The target is a short chain dehydrogenase from Gammaproteobacteria.

Target sequence: MPANGRIIVIGSVNGDRVPFPGGSAYAMTKSALLGMVRGLARDFGSRGITVNLVQPGPTNTDMNPADGPMSGLMHGVMAIGRHATADEVAGLVSYLASPDAAIVTGAVHTIDGGFAA

Starting nanobody, numbered sequentially along the chain: QVQLVESGGGLVQPGGSLRLSCAASGFTVSDYAMAWFRQAPGKEREGVSWLAARGGITTYVDSVKDRFTISRHNANNTVYLQMNMLKPEDTAIYYCAAISGNYIVTPDDLFDYWGQGTQVTVSS

The predicted pose of the binder on its target:
């Protein structure tokens, strides 16, 4: 994994969709990451460094457990109505860090079970 | 003042285990992306494992996948690297590093804070 040739940023699908009230500040901070990633891709391209944004949806972590109080509402807006596992998100990160992703840069990679669709 | 202090290194036989600790002061580890790097004699420093700020998203260099586990314990503001099935090629100085923001993987020269390192030697 050529870590010195990669910048990978973890954001949130809430940068693209806010289906419940109360999330405006969080959404603003997460939507700003797109502009940052595009800018960094331009800044670091001459070093052969790719820059990408991963946008997870609901993911089973301590901060957002799959059996938490909002799970039913979250699953209701998703095309695949369950939380992702941390390992599923890590798989996308691993691909972006791999040699096969050397031309993938300045892009948003949504992994959200269709939450933002 | 930010400080990262590694501990837990030592001499171990092949197949053995060690747990490295990285105690942080001056910032909250859950607000930072944390990583372990290593440098063997005569080699460039390489990333070993990465942990995103907040949450549990991790990634690993292929050579340590399924053998090493990075974790964060917020109550004691400490990051760990559990190293199992150690091999002679894992011999290196291991460094803990931190970068603020929403990163998981970056080049080593972008990390804001570094520990002084702890030696791991795997030898029969």
């Amino acid at each position: 994994m050529p870590a010195n040739g990669r910048i990978i940023v973890i954001g949130s699908v809430n940068g693209d969709r806010v289906p419940f009230p109360g999330g405006s500040a969080y959404a603003m901070t997460k939507s700003a990451l797109l502009g940052m990633v595009r800018g960094l891709a331009r800044d670091f391209g001459s070093r052969g460094i790719t820059v990408n944004l991963v946008q997870p949806g609901p993911t089973n972590t301590d901060m957002n457990p799959a059996d938490g109080p909002m799970s039913g509402l979250m699953h209701g807006v998703m095309a695949i109505g369950r939380h992702a596992t941390a390992d599923e998100v890590a798989g996308l990160v691993s691909y972006l860090a791999s040699p096969d992703a050397a031309i993938v840069t300045g892009a948003v990679h949504t992994i959200d079970g269709g939450f933002a669709a | 003042q930010v400080q990262l202090v590694e501990s837990g290194g030592g001499l171990v036989q092949p197949g053995g285990s060690l747990r490295l600790s990285c105690a942080a002061s001056g910032f909250t580890v859950s607000d930072y992306a944390m990583a372990w790097f290593r440098q063997a004699p005569g080699k460039e420093r390489e990333g070993v494992s990465w942990l995103a700020a907040r949450g549990g998203i991790t990634t690993y260099v292929d050579s340590v996948k399924d053998r090493f586990t990075i974790s964060r314990h917020n109550a004691n503001n400490t990051v760990y690297l559990q190293m199992n099935m150690l091999k002679p090629e894992d011999t290196a100085i291991y460094y803990c590093a931190a970068i603020s923001g929403n990163y998981i993987v970056t080049p080593d020269d972008l990390f804001d804070y570094w520990g002084q390192g702890t030696q791991v030697t795997v030898s029969s």

All structures and binding outcomes described here were computed, and none was measured.

The first mutant altered the starting binder by I57H, V105Y and T106F, and its predicted grip was greatly loosened. In CDR2, Ile57 had rested on the target's Ala86 and Val89, while in CDR3, Val105 had made a backbone hydrogen bond to target Ile8. The mutant could not be placed reliably, so the responsible swap was unclear.

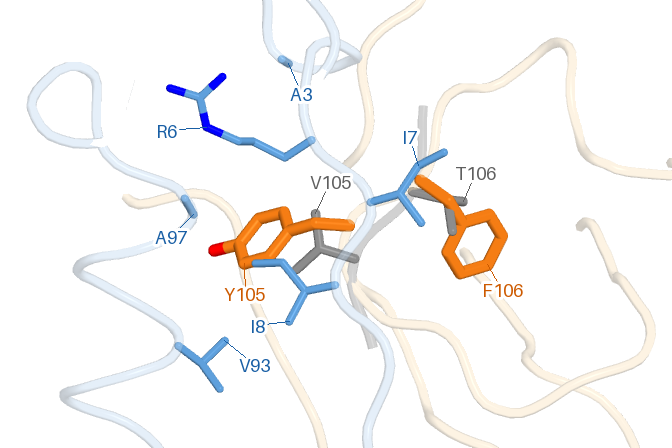
V105Y and T106F near target Arg6, Ile7 and Ile8, with old side chains gray, new ones orange and target residues blue. These views use one predicted model apiece and draw its polar contacts as dashes; some don't hold up in repeat predictions, and the text doesn't count them.

Predicted affinity improved after T58F, D109E and L110F. Binder Phe110 kept leucine's contacts with target Ile7 and Phe44 and also reached Ile49, plausibly filling that hydrophobic patch better. Glu109 preserved the salt bridge to target Arg47, and Phe58 settled against target Ala90, which threonine had only grazed. This mutant became the running best.

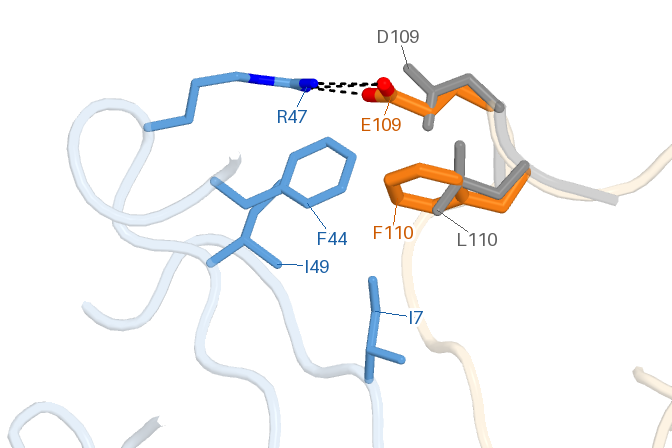
L110F and D109E beside target Ile7, Phe44, Arg47 and Ile49.

With G55R, T59S and N102K, the binder was predicted to grip far worse. Lys102 kept the backbone bond to target Ile10 and found a salt bridge with Asp16, but Arg55 made only glancing contacts. The pose shifted, and binder Ile104 left target Val93. The new charge pair apparently could not make up for the disturbed fit.

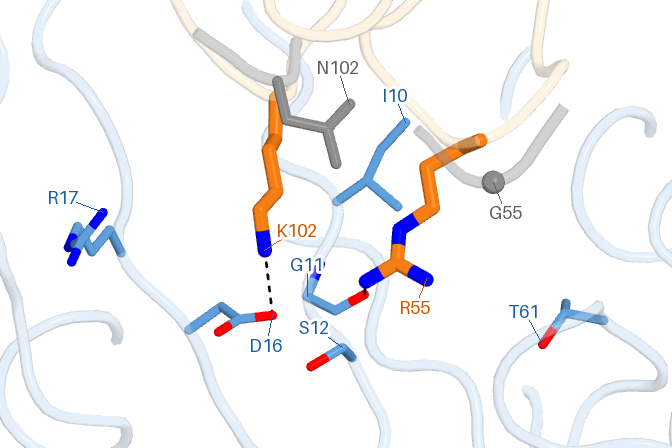
N102K and G55R near target Ile10, Gly11, Ser12 and Asp16.

The modelled effect of Y103F and T106S on binding was strongly detrimental. Phe103 lay against target Val9 just as tyrosine had. Thr106, however, had both hydrogen-bonded to and packed against target Arg6, which serine merely brushed, and the pose moved. Threonine's β-branch favors an extended backbone, so losing it may have loosened the pairing with the target strand.

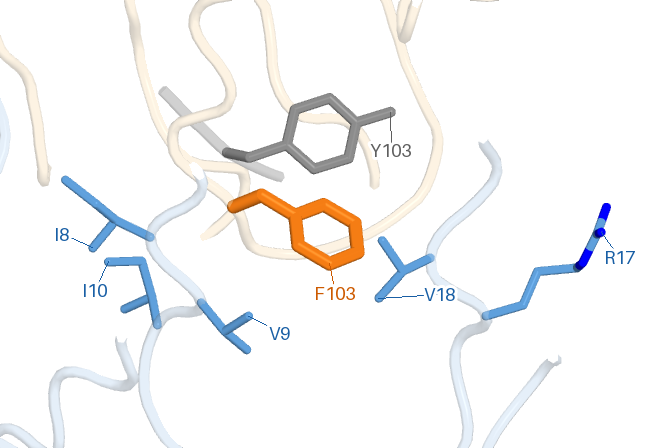
Y103F beside target Ile8, Val9 and Ile10.

Upon F58A and F110L, the complex was expected to form much less readily. Ala58 gave up the contact with target Ala90, and Leu110 fell short of target Ile49. Binder residues 104 and 105 also lost packing. This supported a role for the aromatic rings, without distinguishing between them.

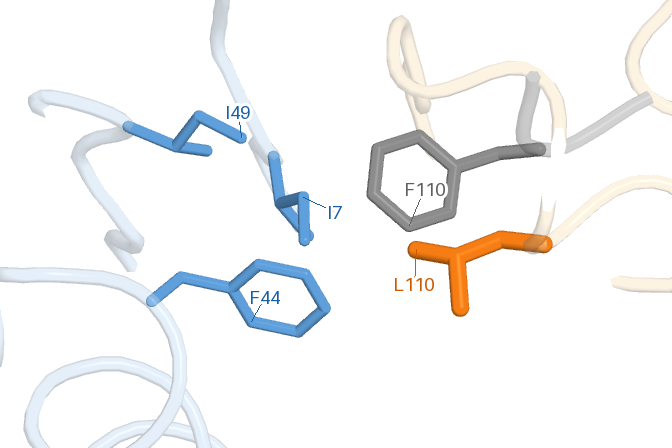
F110L against target Ile7, Phe44 and Ile49.

In predicted binding, the Y103F and I104F mutant badly underperformed the running best. Phe103 still met target Val9. Phe104 kept the backbone bond to target Ile8 but traded packing on that residue for Ile10, and binder Phe110 lost target Ile49. A ring may have fitted poorly between strand and helix, though these modest changes hardly explained so large a drop.

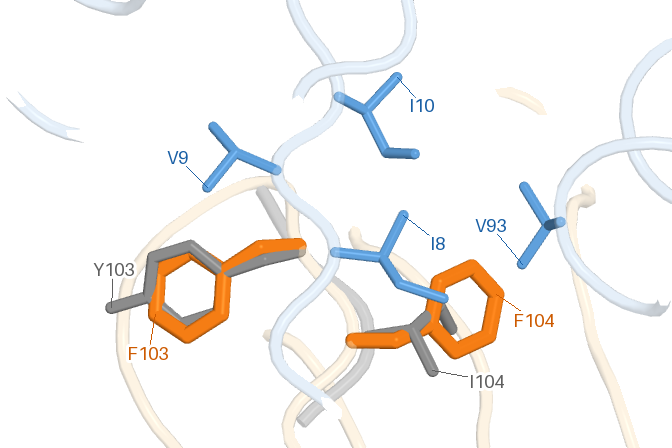
I104F and Y103F among target Ile8, Val9, Ile10 and Val93.

The binder was next altered by F58Y, I104L and V105K, which sharply loosened its predicted grip. No dependable pose emerged. The swaps removed two β-branched residues from the stretch running along the target strand and put a charge where valine had covered target Ile7. Either change could have been costly.

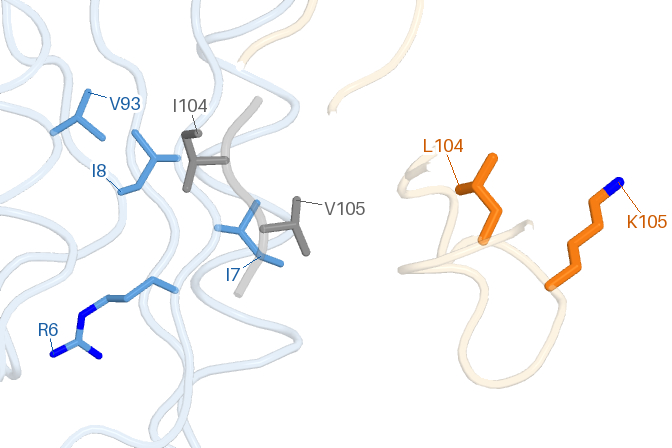
I104L and V105K, laid onto the earlier design's pose, near target Arg6, Ile7, Ile8 and Val93.

After V105I and P107N, computed affinity improved. Ile105 stayed on target Ile7, offering a little more hydrocarbon with the same β-branching. Pro107 had simply leaned on target Gly5, whereas asparagine hydrogen-bonded to the backbone of Asn4 and Arg6, probably securing that end of the strand. Both swaps were carried into the new running best.

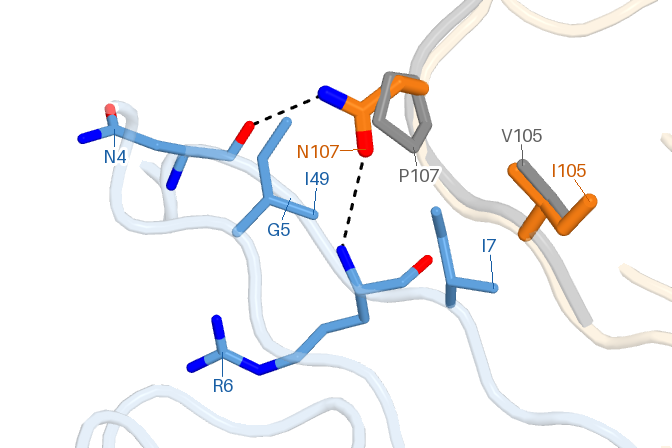
P107N and V105I beside target Asn4, Gly5, Arg6 and Ile7.

With V29F, F58T and Y103V, the binder was modelled to grip better. Val103 retained the contact with target Val9, and its preference for extended structure may have suited the pairing. Residue 29 in CDR1 made no steady target contact before or after. Restoring Thr58 weakened its contact with target Ala90, but binder Ile57 now packed there, so a ring at 58 seemed dispensable. This became the running best, although no single swap could be credited.

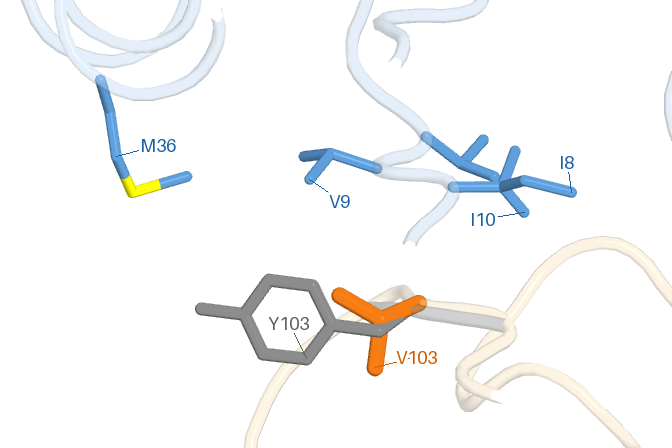
Y103V beside target Ile8, Val9 and Ile10.

The predicted effect of I104F and I105T was detrimental. Phe104 kept its contacts and added target Ala97, while Thr105 stayed on target Ile7 and gained a hydrogen bond to the Arg6 backbone. Yet binder Ile57 lost target Val93, and binder Val103 lost target Val9. The local gains seemed to come at the expense of neighboring packing.

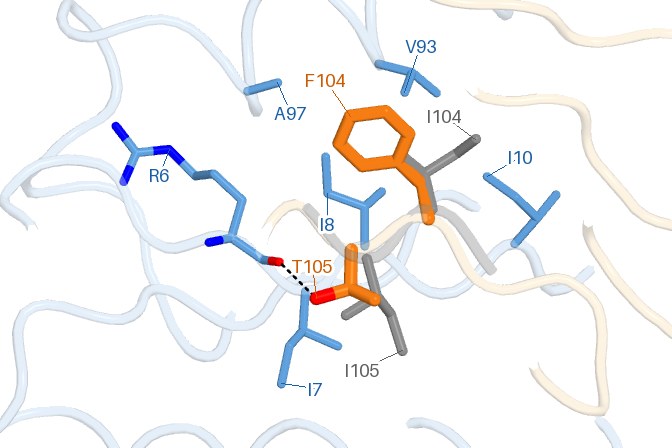
I104F and I105T near target Arg6, Ile7, Ile8, Val93 and Ala97.

Upon T58Y and I104Y, the complex formed far less readily in the prediction. Tyr58 gained a hydrogen bond to target Asp87 and packed on Ala90, and Tyr104 kept isoleucine's partners. However, the bonds from binder Thr59 to target Ser94 and from binder Asn107 to target Arg6 disappeared. The larger rings may have nudged both loops out of place.

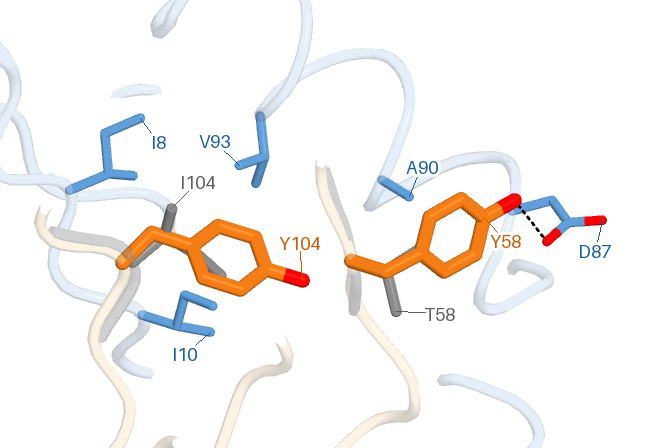
I104Y and T58Y near target Ile8, Asp87, Ala90 and Val93.

The mutant carrying I105P, E109A and F110Y fell far below the running best in modelled binding. Ala109 forfeited the salt bridge to target Arg47, Tyr110 only skimmed target Phe44 and Ile49, and Pro105 scarcely met target Ile7. Binder Ile104 lost its packing too. Proline suits a paired strand poorly, and a hydroxyl is costly to bury among hydrocarbons, so each swap had a plausible penalty.

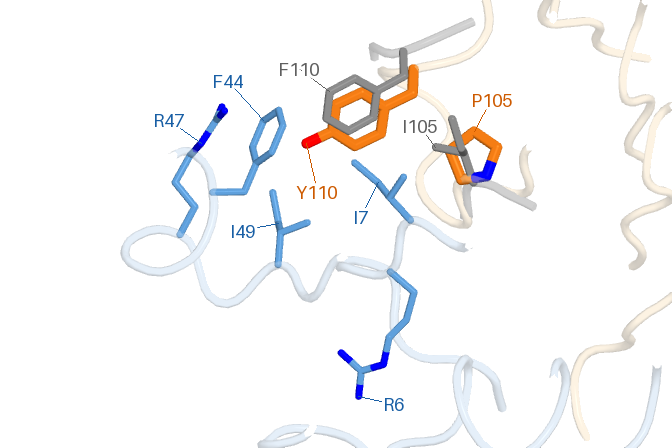
F110Y and I105P near target Ile7, Phe44, Arg47 and Ile49.

Altering the binder by R54F, G55L and N107D left its predicted grip about as it was. Phe54 made no steady contact but removed a positive charge near target Lys30, and Leu55 packed on the target's Pro56, Thr59 and Thr61. Asp107 lost asparagine's hydrogen bonds, perhaps because a carboxylate cannot donate to backbone carbonyls. Gains and losses may have cancelled, and the swaps were not kept.

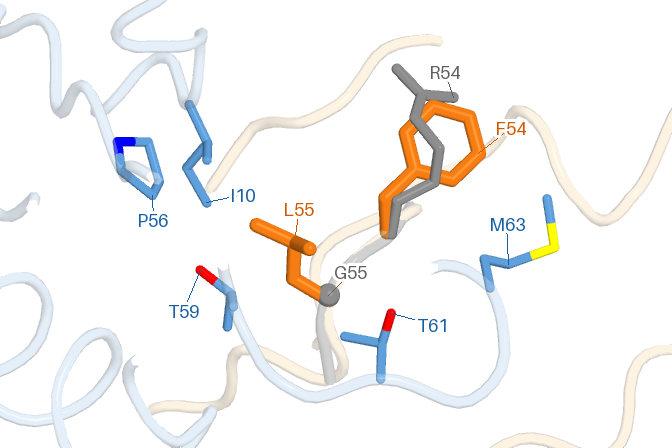
G55L and R54F near target Pro56, Thr59, Thr61 and Met63.

Expected affinity was reduced after V103P, T106V and N107P. Pro103 only grazed target Val9, Val106 lost threonine's bonds to target Arg6, and Pro107 replaced hydrogen bonds with packing on target Asn4 and Ile7. Since valine resembles threonine in shape, the hydroxyl probably mattered, although the prolines could also have disrupted the pairing.

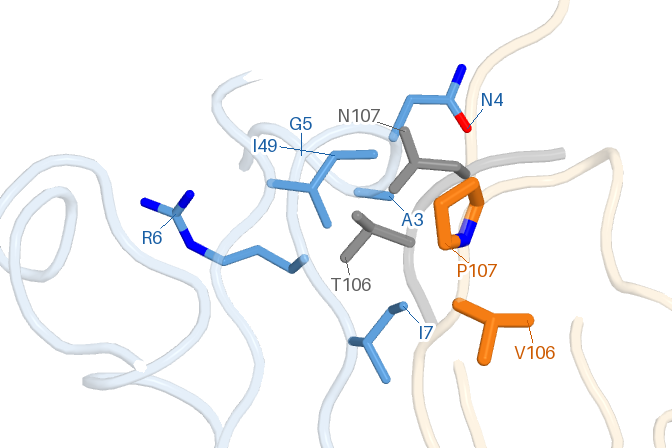
N107P and T106V along target Asn4, Gly5, Arg6 and Ile7.

With I57F, V103F and T106Y, the binder was computed to grip worse. Phe57 held target Ile10, Val89 and Ala90 but missed Val93, and Phe103 added no partner beyond Val9. Tyr106 kept the backbone pairing with target Arg6 and reached Ala97, but lost threonine's additional bond to Arg6. Binder Thr59 also let go of target Ser94. Extra bulk again appeared to buy little.

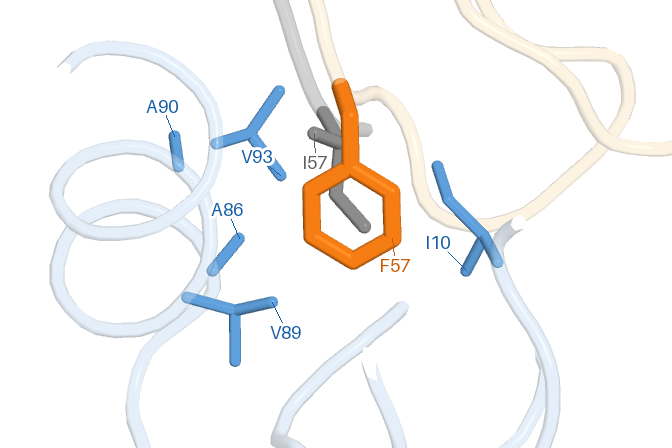
I57F against target Ile10, Val89, Ala90 and Val93.

The R54E and I105W mutant was predicted to bind much more weakly than the running best. Glu54 removed the like charge near target Lys30 but formed no salt bridge with it. Trp105 made only slight contact with target Ile7, where isoleucine had packed. Since losing Arg54 had been tolerated in another combination, the bulky indole was the likelier cause.

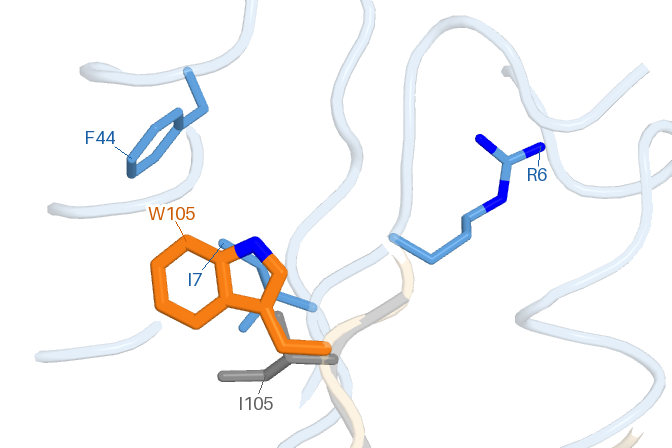
I105W near target Arg6, Ile7 and Phe44.

The best design overall differed from the start by V29F, Y103V, V105I, P107N, D109E and L110F. Its predicted binding was far better than that of the starting nanobody, and its interface was modelled with confidence.

Final sequence: QVQLVESGGGLVQPGGSLRLSCAASGFTFSDYAMAWFRQAPGKEREGVSWLAARGGITTYVDSVKDRFTISRHNANNTVYLQMNMLKPEDTAIYYCAAISGNVIITNDEFFDYWGQGTQVTVSS

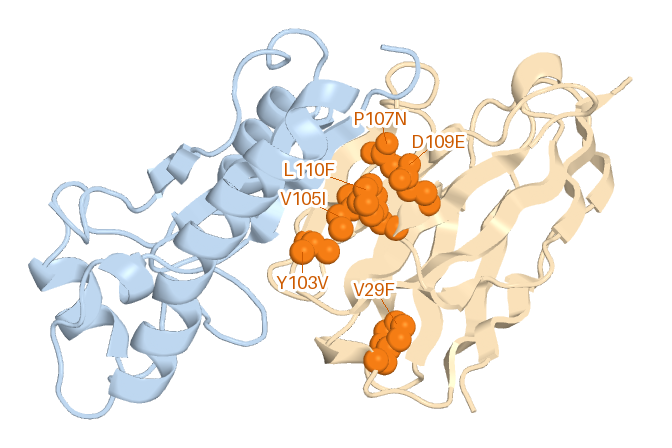
The whole final complex, with the target pale blue, the binder pale orange and side chains that differ from the start shown as orange spheres.

Because every mutant combined swaps, preferences at single positions remained inferences. The predictions favored a CDR3 that ran along the target's Arg6 to Ile10 strand, with backbone bonds from binder residues 102, 104 and 106. Compact, β-branched side chains suited that stretch: Val103 on target Val9, Ile104 on Ile8 and Val93, Ile105 on Ile7, and Thr106 with its hydroxyl available to the Arg6 backbone.

Beyond the strand, the predictions favored a hydrogen-bond donor at binder position 107, an acid at 109 facing target Arg47, and phenylalanine at 110 against target Ile7, Phe44 and Ile49. In CDR2, Ile57 covered the helix from target Val89 to Val93 and Thr59 bonded to Ser94. The changes to avoid, by these predictions, were aromatic rings or prolines at binder positions 103 to 106, lysine at 102 or 105, and new contacts won at the cost of the existing strand pairing and hydrophobic packing.